# Editing an antibody Fv against a trigger factor C-terminal domain

The surface this antibody covers is mostly helical. It runs from a stretch rich in charged and polar side chains, across a hydrophobic patch, to a short loop. The target is a trigger factor C-terminal domain-containing protein from the Parcubacteria group, possibly just one domain of it.

Target sequence: MEDVIATYVAELLTKAGIDALPEEFKKDYLQKLRAEVEQRLGIMALGELDEDGLKKFEQIMRENETPDQKMLLEFFNKEIPDFEAKVKKTLAQFSEEFLSSAAKLMDLKKAE

Starting Fv: VH: QVQLVQSGAEVKKPGASVKVSCKASGYTFTDYYIQWVRQAPGQGLEWMGEINPEFGSTEYTENFKDRVTMTRDTSTSTVYMELSSLRSEDTAVYYCARDLGKSIFFFALGVWGQGTLVTVSS VL: DIQMTQSPSSLSASVGDRVTITCGASENIYRYLNWYQQKPGKAPKLLIYGASILKDGVPSRFSGSGSGTDFTLTISSLQPEDFATYYCQNNLGFGLTFGQGTKVEIK

Structure prediction before any mutation:
Amino acid sequence: MEDVIATYVAELLTKAGIDALPEEFKKDYLQKLRAEVEQRLGIMALGELDEDGLKKFEQIMRENETPDQKMLLEFFNKEIPDFEAKVKKTLAQFSEEFLSSAAKLMDLKKAE
Amino acid sequence: QVQLVQSGAEVKKPGASVKVSCKASGYTFTDYYIQWVRQAPGQGLEWMGEINPEFGSTEYTENFKDRVTMTRDTSTSTVYMELSSLRSEDTAVYYCARDLGKSIFFFALGVWGQGTLVTVSS
Amino acid sequence: DIQMTQSPSSLSASVGDRVTITCGASENIYRYLNWYQQKPGKAPKLLIYGASILKDGVPSRFSGSGSGTDFTLTISSLQPEDFATYYCQNNLGFGLTFGQGTKVEIK
């Protein structure tokens, strides 16, 4: 099963031009970047739930010790109006922030 | 079942080093970071750092970065934390911990080792 | 660095009492706040994550609330096994920050 968030993060690293790093470092960095993306999506999703939706979310989490990503995304898609569009907006904002930070780092290296 | 089992208590003199082991079982060892947290007698919890068992990469807090080394052995599913140049204030219980594995939203320390008491005395 | 401040540092209570412990964060941490219980000589035990979600096996007398910078752990009717020290913990991002703890003692 292909991990959509992992694919997004890998493409983001490529866009940032961070290909020169050792492969092991890139994989570790990718895991951390993926966790940041997931947390940003979590902030958006929990913020969009109303009181009933939040109670349903809390029940799912109590009933499922380790709910997988697909289960949670299906829940949010059902409970949050226009969820897919909100995901796209969140990822676009994250991409802009990340690429801006990467460009700033490149400028600092040029100034050395 | 997911479990972290730590090495036994240690008594050390100031200036020595200690190496605490944390053996993981019941899950895919390389899929989760391992956190190290210590607790001095009568005190609260202090995060020391983390290790990615897949690559062996680490991050340490500023307080420990010059004295701590975390390593792992993937063949035995074991993480190690070594603290050097020990002082009496390093007397504490040292815990390893792993998150719940709920990847979308939360890093909560749901699995803890039993703790390893390290006593530093002259 | 996000600072976590618990209140009170300690309290005395009787079995059956309603106990409330607060935790303040120096910055907005949204709902990324965990609560742990620790008994003497034991490892901490996760009670609540995501501010309000009870970990599997935790009794329903425990509840968590809050978001942003202000969070509360409530024990609705204190039981003998609840005398312990409680810690809040920020988990926004990868760095971990614990509150200083709240000791709940027998009155």

All structures and effects here are computed predictions, and real binding may differ. Antibody residues are marked HC (heavy chain) or LC (light chain), and unmarked residues belong to the target. Numbering is sequential along each chain and follows no antibody scheme. Each variant is built on, and compared with, the current lead, initially the starting Fv.

## HC E54F, F55Q, F105H and LC Y49F

This variant is far inferior by the score, and it has no reliable pose. In the starting Fv, HC Glu54 hydrogen-bonds to Gln31, HC Phe55 rests on Lys27 and Asp28, and LC Tyr49 meets Met61. HC Phe105, in CDR-H3, sits against Gly42, Phe57, Leu72 and Phe76. A polar histidine plausibly suits that oily patch poorly, but any of the edits could contribute.

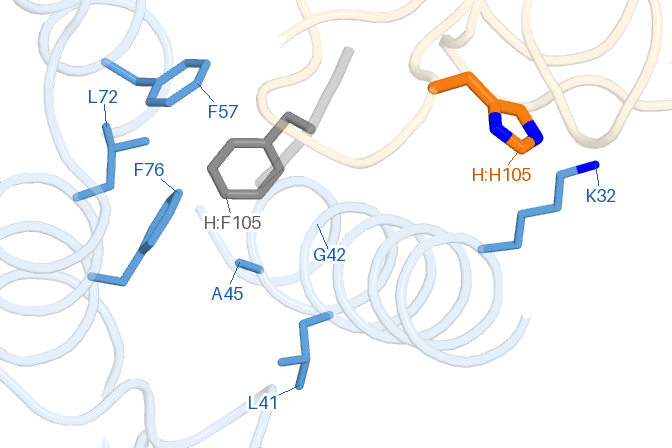
HC F105H overlaid on the earlier pose near Gly42, Phe57, Leu72 and Phe76, with the old side chain gray, the new one orange and target residues blue. Dashes in these pictures mark polar contacts in a single prediction; the text counts only contacts that most of the models share.

## HC K102L, F107Y and LC G93N, G95R

Predicted affinity is higher, and this variant becomes the current lead. HC Leu102 only grazes Met61, Glu65 and Pro67, giving up the lysine's packing and its hydrogen bonds to the loop backbone. HC Tyr107 loses the contact with Ala35. LC Asn93 keeps a backbone hydrogen bond to Gln39, while LC position 95 makes no lasting contact before or after. Nearby, LC Phe94 trades Lys32 for Gln39. These contacts don't explain the gain, and no single edit can be credited.

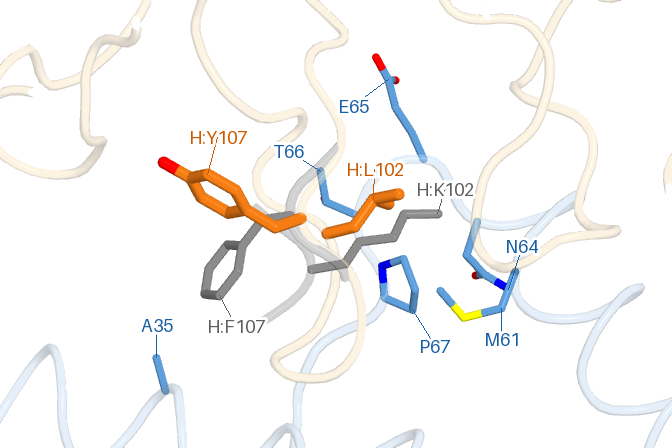
HC K102L and F107Y, with Ala35, Met61 and the loop from Asn64 to Pro67.

## HC F105S

Predicted affinity drops sharply. In the current lead, HC Phe105 lies against Leu41, Gly42, Leu72 and Phe76, whereas serine holds no stable contact. Small gains at Gln31 and Asp28 don't compensate. This single edit suggests that the patch needs a large nonpolar side chain to cover it.

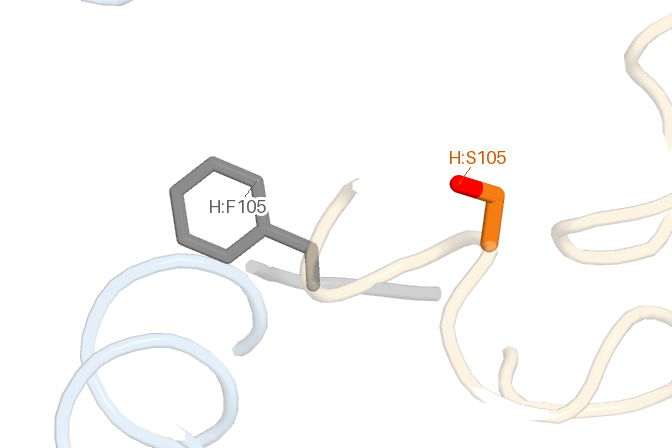
HC F105S with the old binder overlaid on the new pose, where no target residue is close enough to draw.

## HC G101K

The variant is superior by the score and takes over as the current lead. HC Gly101, in CDR-H3, merely brushes Thr66, but lysine reaches Glu38 and forms a salt bridge. That pairing appears to outweigh the like charge of nearby Arg34. HC Ser103 also gains contact with Met61, while LC Tyr32 loses a hydrogen bond to the Ile43 backbone.

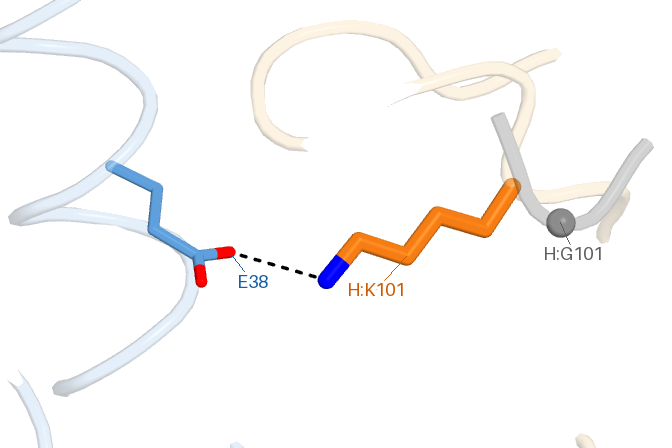
HC G101K beside Glu38.

## HC E50Y

Predicted affinity is essentially unchanged, so the current lead stays. HC Glu50 in CDR-H2 is by now only marginally in contact with Lys32, and so is the tyrosine. The salt bridge from HC Glu59 to Lys32 disappears at no evident cost, suggesting that it contributes little.

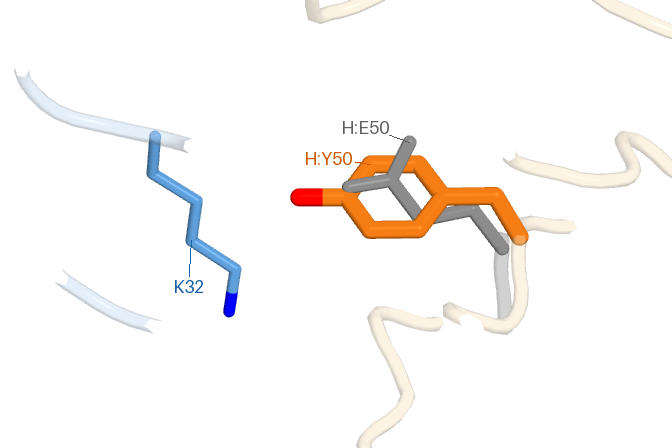
HC E50Y near Lys32.

## HC F105Y, Y107N and LC R31I, F94L

This combination is far inferior by the score, with no dependable pose to inspect. In the current lead, HC Phe105 covers the hydrophobic patch and HC Tyr107 skims Ala35 and Glu38. LC Arg31 lies on Leu46 and pairs with Glu58, and LC Phe94 spans Ala35, Glu36 and Gln39. Isoleucine cannot make that salt bridge and leucine offers less surface, but the causes can't be separated.

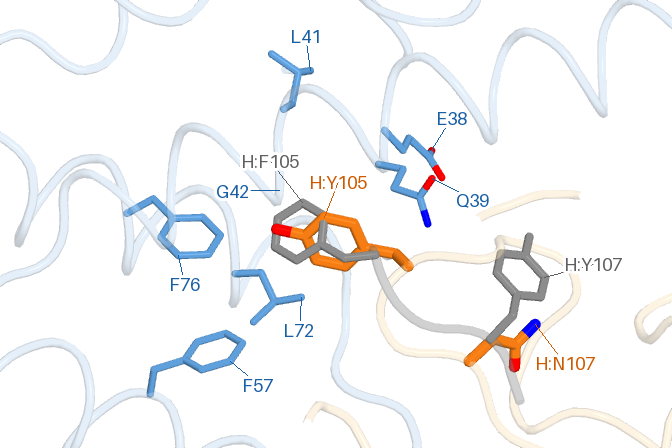
HC F105Y and Y107N, with target residues including Glu38, Leu41, Gly42 and Phe76.

## HC F55R, S57R, F105Y and LC Y49F

Predicted affinity comes out lower. HC Tyr105 leaves Leu41, Gly42 and Phe76 for Ala35, Glu38 and a backbone hydrogen bond to Gln39, perhaps because its hydroxyl is awkward to bury. The HC Lys101 bridge to Glu38 is lost too. HC Arg55 drops the Asp28 contact and brings positive charge close to Lys27. HC Arg57 turns a hydrogen bond to Asp28 into a salt bridge, and LC Phe49 still meets Met61. The blame may be shared.

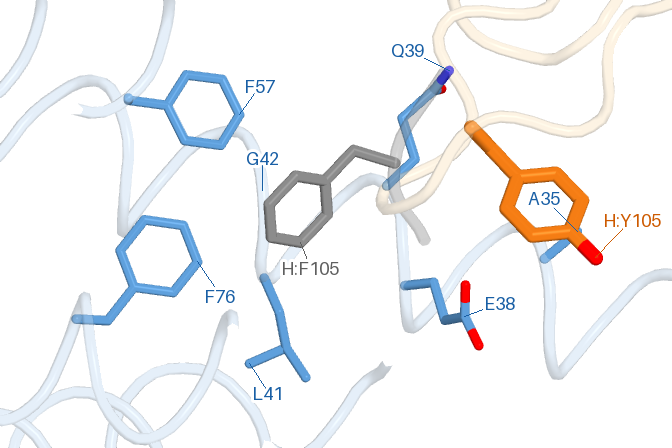
HC F105Y with Ala35, Glu38, Gln39, Leu41, Gly42 and Phe76.

## HC E50I and LC Y30F, Y49F, I53L

By the score, this variant is much inferior. The light-chain edits look mild: LC Phe30 keeps Ile43, LC Phe49 keeps Met61, and LC Leu53 keeps Met61 while exchanging Phe57 for Glu58. HC Ile50 loses a faint contact with Lys32. Elsewhere, HC Tyr33 lets go of Asp28 and Lys32, and LC Phe94 of Glu36. Those indirect losses may matter, though which edit causes them is unclear.

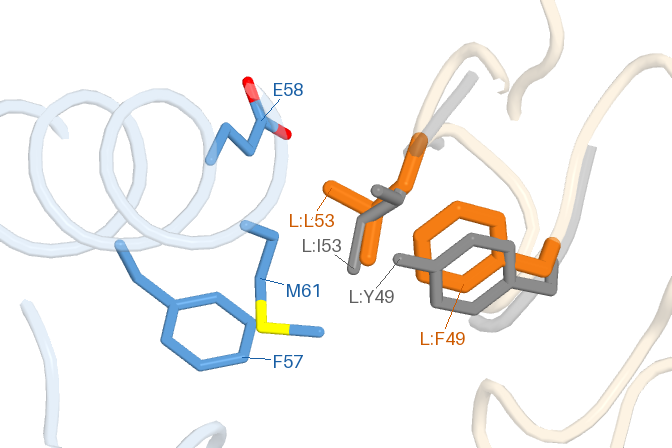
LC I53L and Y49F beside Phe57, Glu58 and Met61.

## HC F106M

Methionine here gives lower predicted affinity. HC Phe106 touches both Leu46 and Phe57, while methionine retains only Phe57. HC Phe105 moves onto those residues and off Leu41, and the HC Lys101 salt bridge breaks. The rigid ring probably helps position its CDR-H3 neighbors as well as covering hydrophobic surface.

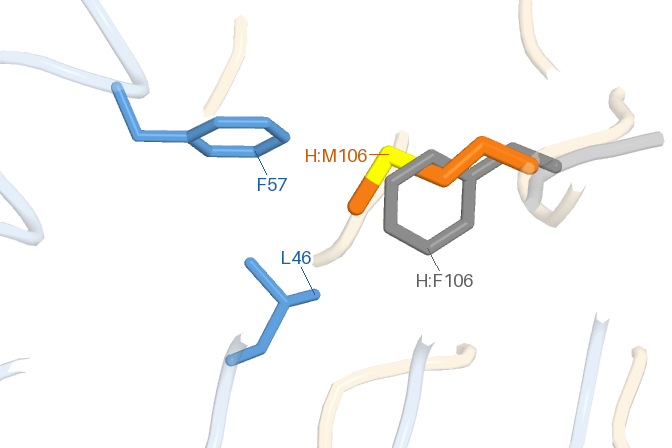
HC F106M against Leu46 and Phe57.

## LC L92W

The variant is far inferior by the score. Tryptophan in CDR-L3 presses against Gln39 and Ile43, which LC Leu92 hardly reaches. However, LC Asn93 loses its backbone hydrogen bond to Gln39, and LC Arg31 comes off Leu46. The bulky ring seems to win its contacts at its neighbors' expense.

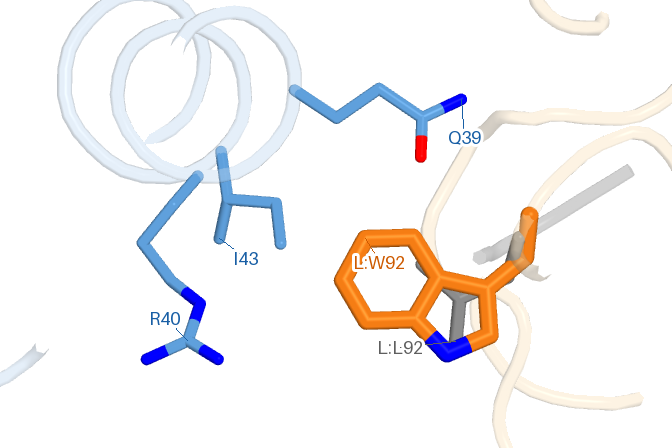
LC L92W near Gln39, Arg40 and Ile43.

## HC S57F, K101T and LC Y32A, S52I

Predicted affinity is much lower. Each edit removes a polar interaction: HC Ser57 with Asp28, HC Lys101 with Glu38, LC Tyr32 with the Gln39 backbone, and LC Ser52 with Glu58. LC Ala32 also gives up most of the packing on Gln39 and Ile43. The pose shifts, and LC Ile52 lands on Leu46 and Leu54. The new contacts apparently cannot replace the combined losses.

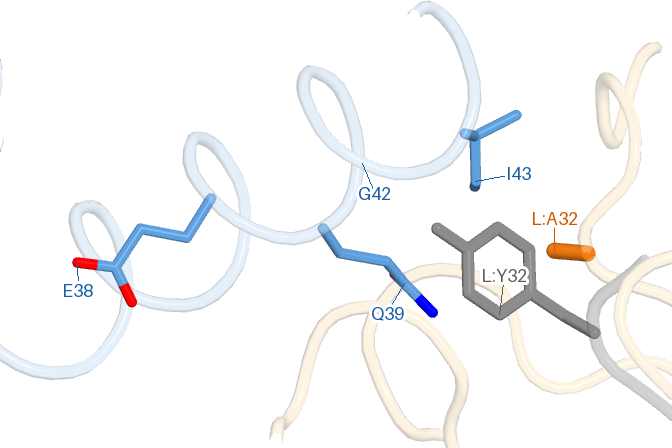
LC Y32A with Glu38, Gln39, Gly42 and Ile43.

## HC L102Y

Tyrosine is inferior by the score. HC Leu102 lightly touches Met61, Glu65, Thr66 and Pro67, and the larger ring grazes only Met61 and Glu65. Such faint contacts don't clearly account for the decline.

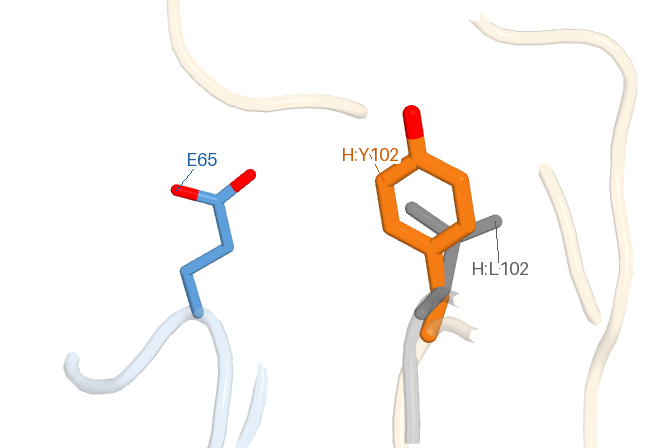
HC L102Y near Glu65.

## HC S57R

Made alone, this edit leaves predicted affinity about level, and it is not carried forward. Arginine replaces the serine's hydrogen bond to Asp28 with packing and a salt bridge, while Lys32 switches partners from HC Glu59 to HC Glu50. Either way of engaging Asp28 seems adequate, so a new salt bridge need not bring a gain.

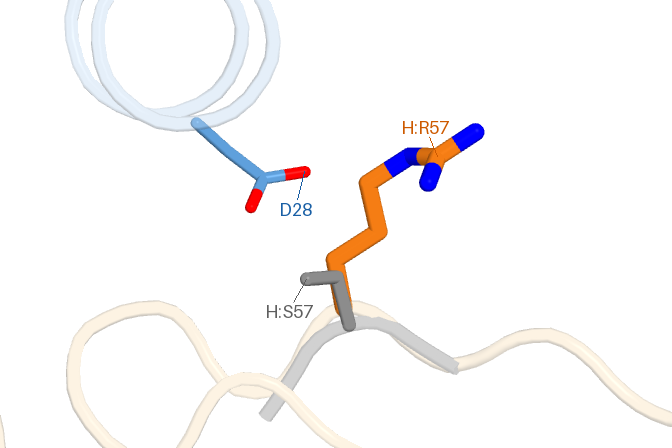
HC S57R beside Asp28.

## HC S103E

Predicted affinity falls. HC Ser103 sits against Met61, whereas glutamate loses that contact and just reaches Glu38. HC Lys101 no longer bridges to Glu38, and HC Phe105 trades Leu41 for Phe57. An acid this close to the target's own glutamate plausibly unsettles the loop.

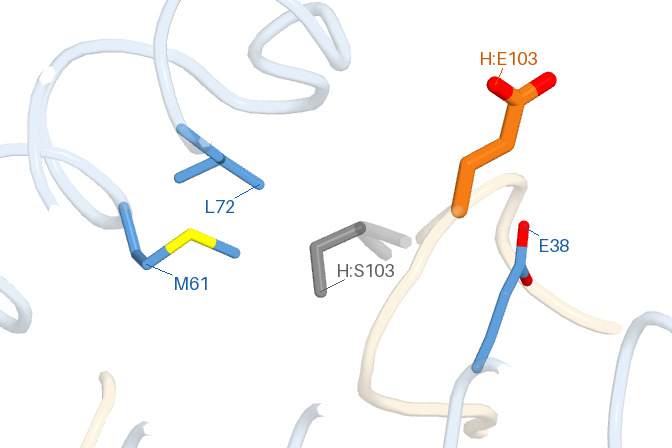
HC S103E with Glu38, Met61 and Leu72.

## LC Y32S

This single edit is far inferior by the score. LC Tyr32, in CDR-L1, lies on Gln39 and Ile43 and hydrogen-bonds to the Gln39 backbone. Serine keeps a hydroxyl but appears too short to do either job. The HC Lys101 bridge and the HC Phe55 contact with Glu24 also go, suggesting that the tyrosine steadies the wider interface.

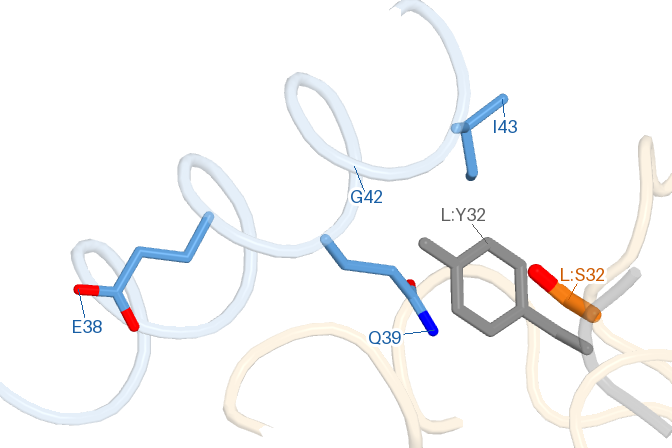
LC Y32S with Glu38, Gln39, Gly42 and Ile43.

## LC I53Y

The result is lower predicted affinity. Tyrosine in CDR-L2 keeps the isoleucine's contacts with Phe57 and Met61 and adds Glu58, but neighboring LC Ser52 loses its hydrogen bond to Glu58. The ring may crowd out that bond.

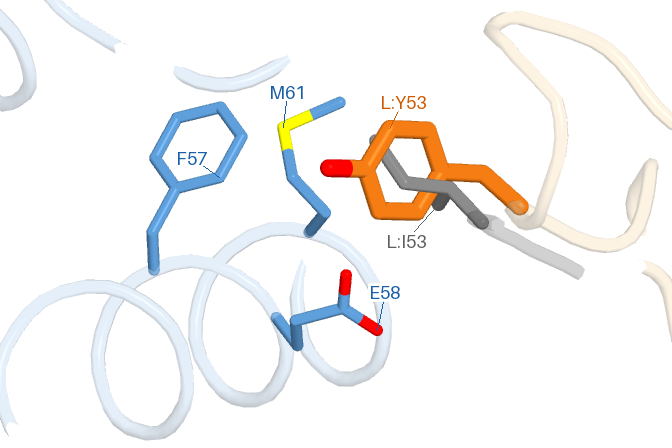
LC I53Y against Phe57, Glu58 and Met61.

## What this target wants from a binder

The best design carries HC G101K, K102L and F107Y with LC G93N and G95R. It is far superior to the starting Fv by the score, although its predicted interface is only moderately confident.

Final Fv: VH: QVQLVQSGAEVKKPGASVKVSCKASGYTFTDYYIQWVRQAPGQGLEWMGEINPEFGSTEYTENFKDRVTMTRDTSTSTVYMELSSLRSEDTAVYYCARDLKLSIFFYALGVWGQGTLVTVSS VL: DIQMTQSPSSLSASVGDRVTITCGASENIYRYLNWYQQKPGKAPKLLIYGASILKDGVPSRFSGSGSGTDFTLTISSLQPEDFATYYCQNNLNFRLTFGQGTKVEIK

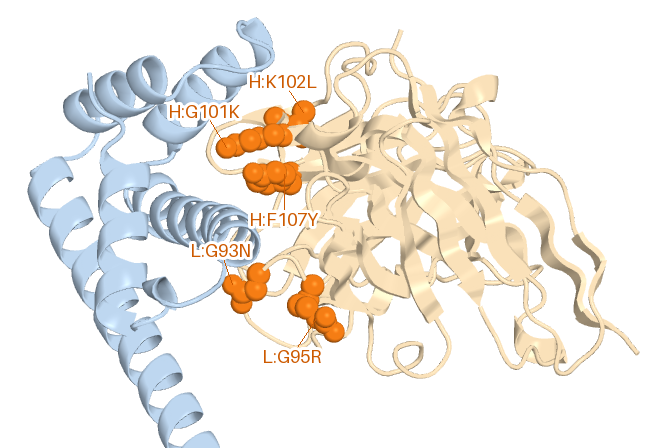
The final complex, with the target pale blue, the binder pale orange and the side chains that differ from the start as orange spheres.

The predictions favor a nonpolar aromatic core in CDR-H3, with HC Phe105 on Leu41, Gly42 and Phe76, and HC Phe106 on Leu46 and Phe57. Beside it, they favor a positive side chain at HC 101 that reaches Glu38, and a tyrosine at LC 32 that both covers Gln39 and Ile43 and bonds to the backbone.

Around that core, the preferred design keeps hydrogen bonds from HC Tyr33 to Asp28, from the CDR-L3 backbone to Gln39, and from LC Ser52 to Glu58, though their individual contributions are not isolated. The edge is more forgiving, accepting tyrosine at HC 50 or arginine at HC 57 without a predicted gain.

The predictions disfavor small or polar replacements at HC 105, shortening LC 32, methionine at HC 106, and an acid at HC 103. They also disfavor large aromatics at LC 92, LC 53 and HC 102. At those two light-chain positions, extra contact comes with the loss of a neighbor's hydrogen bond.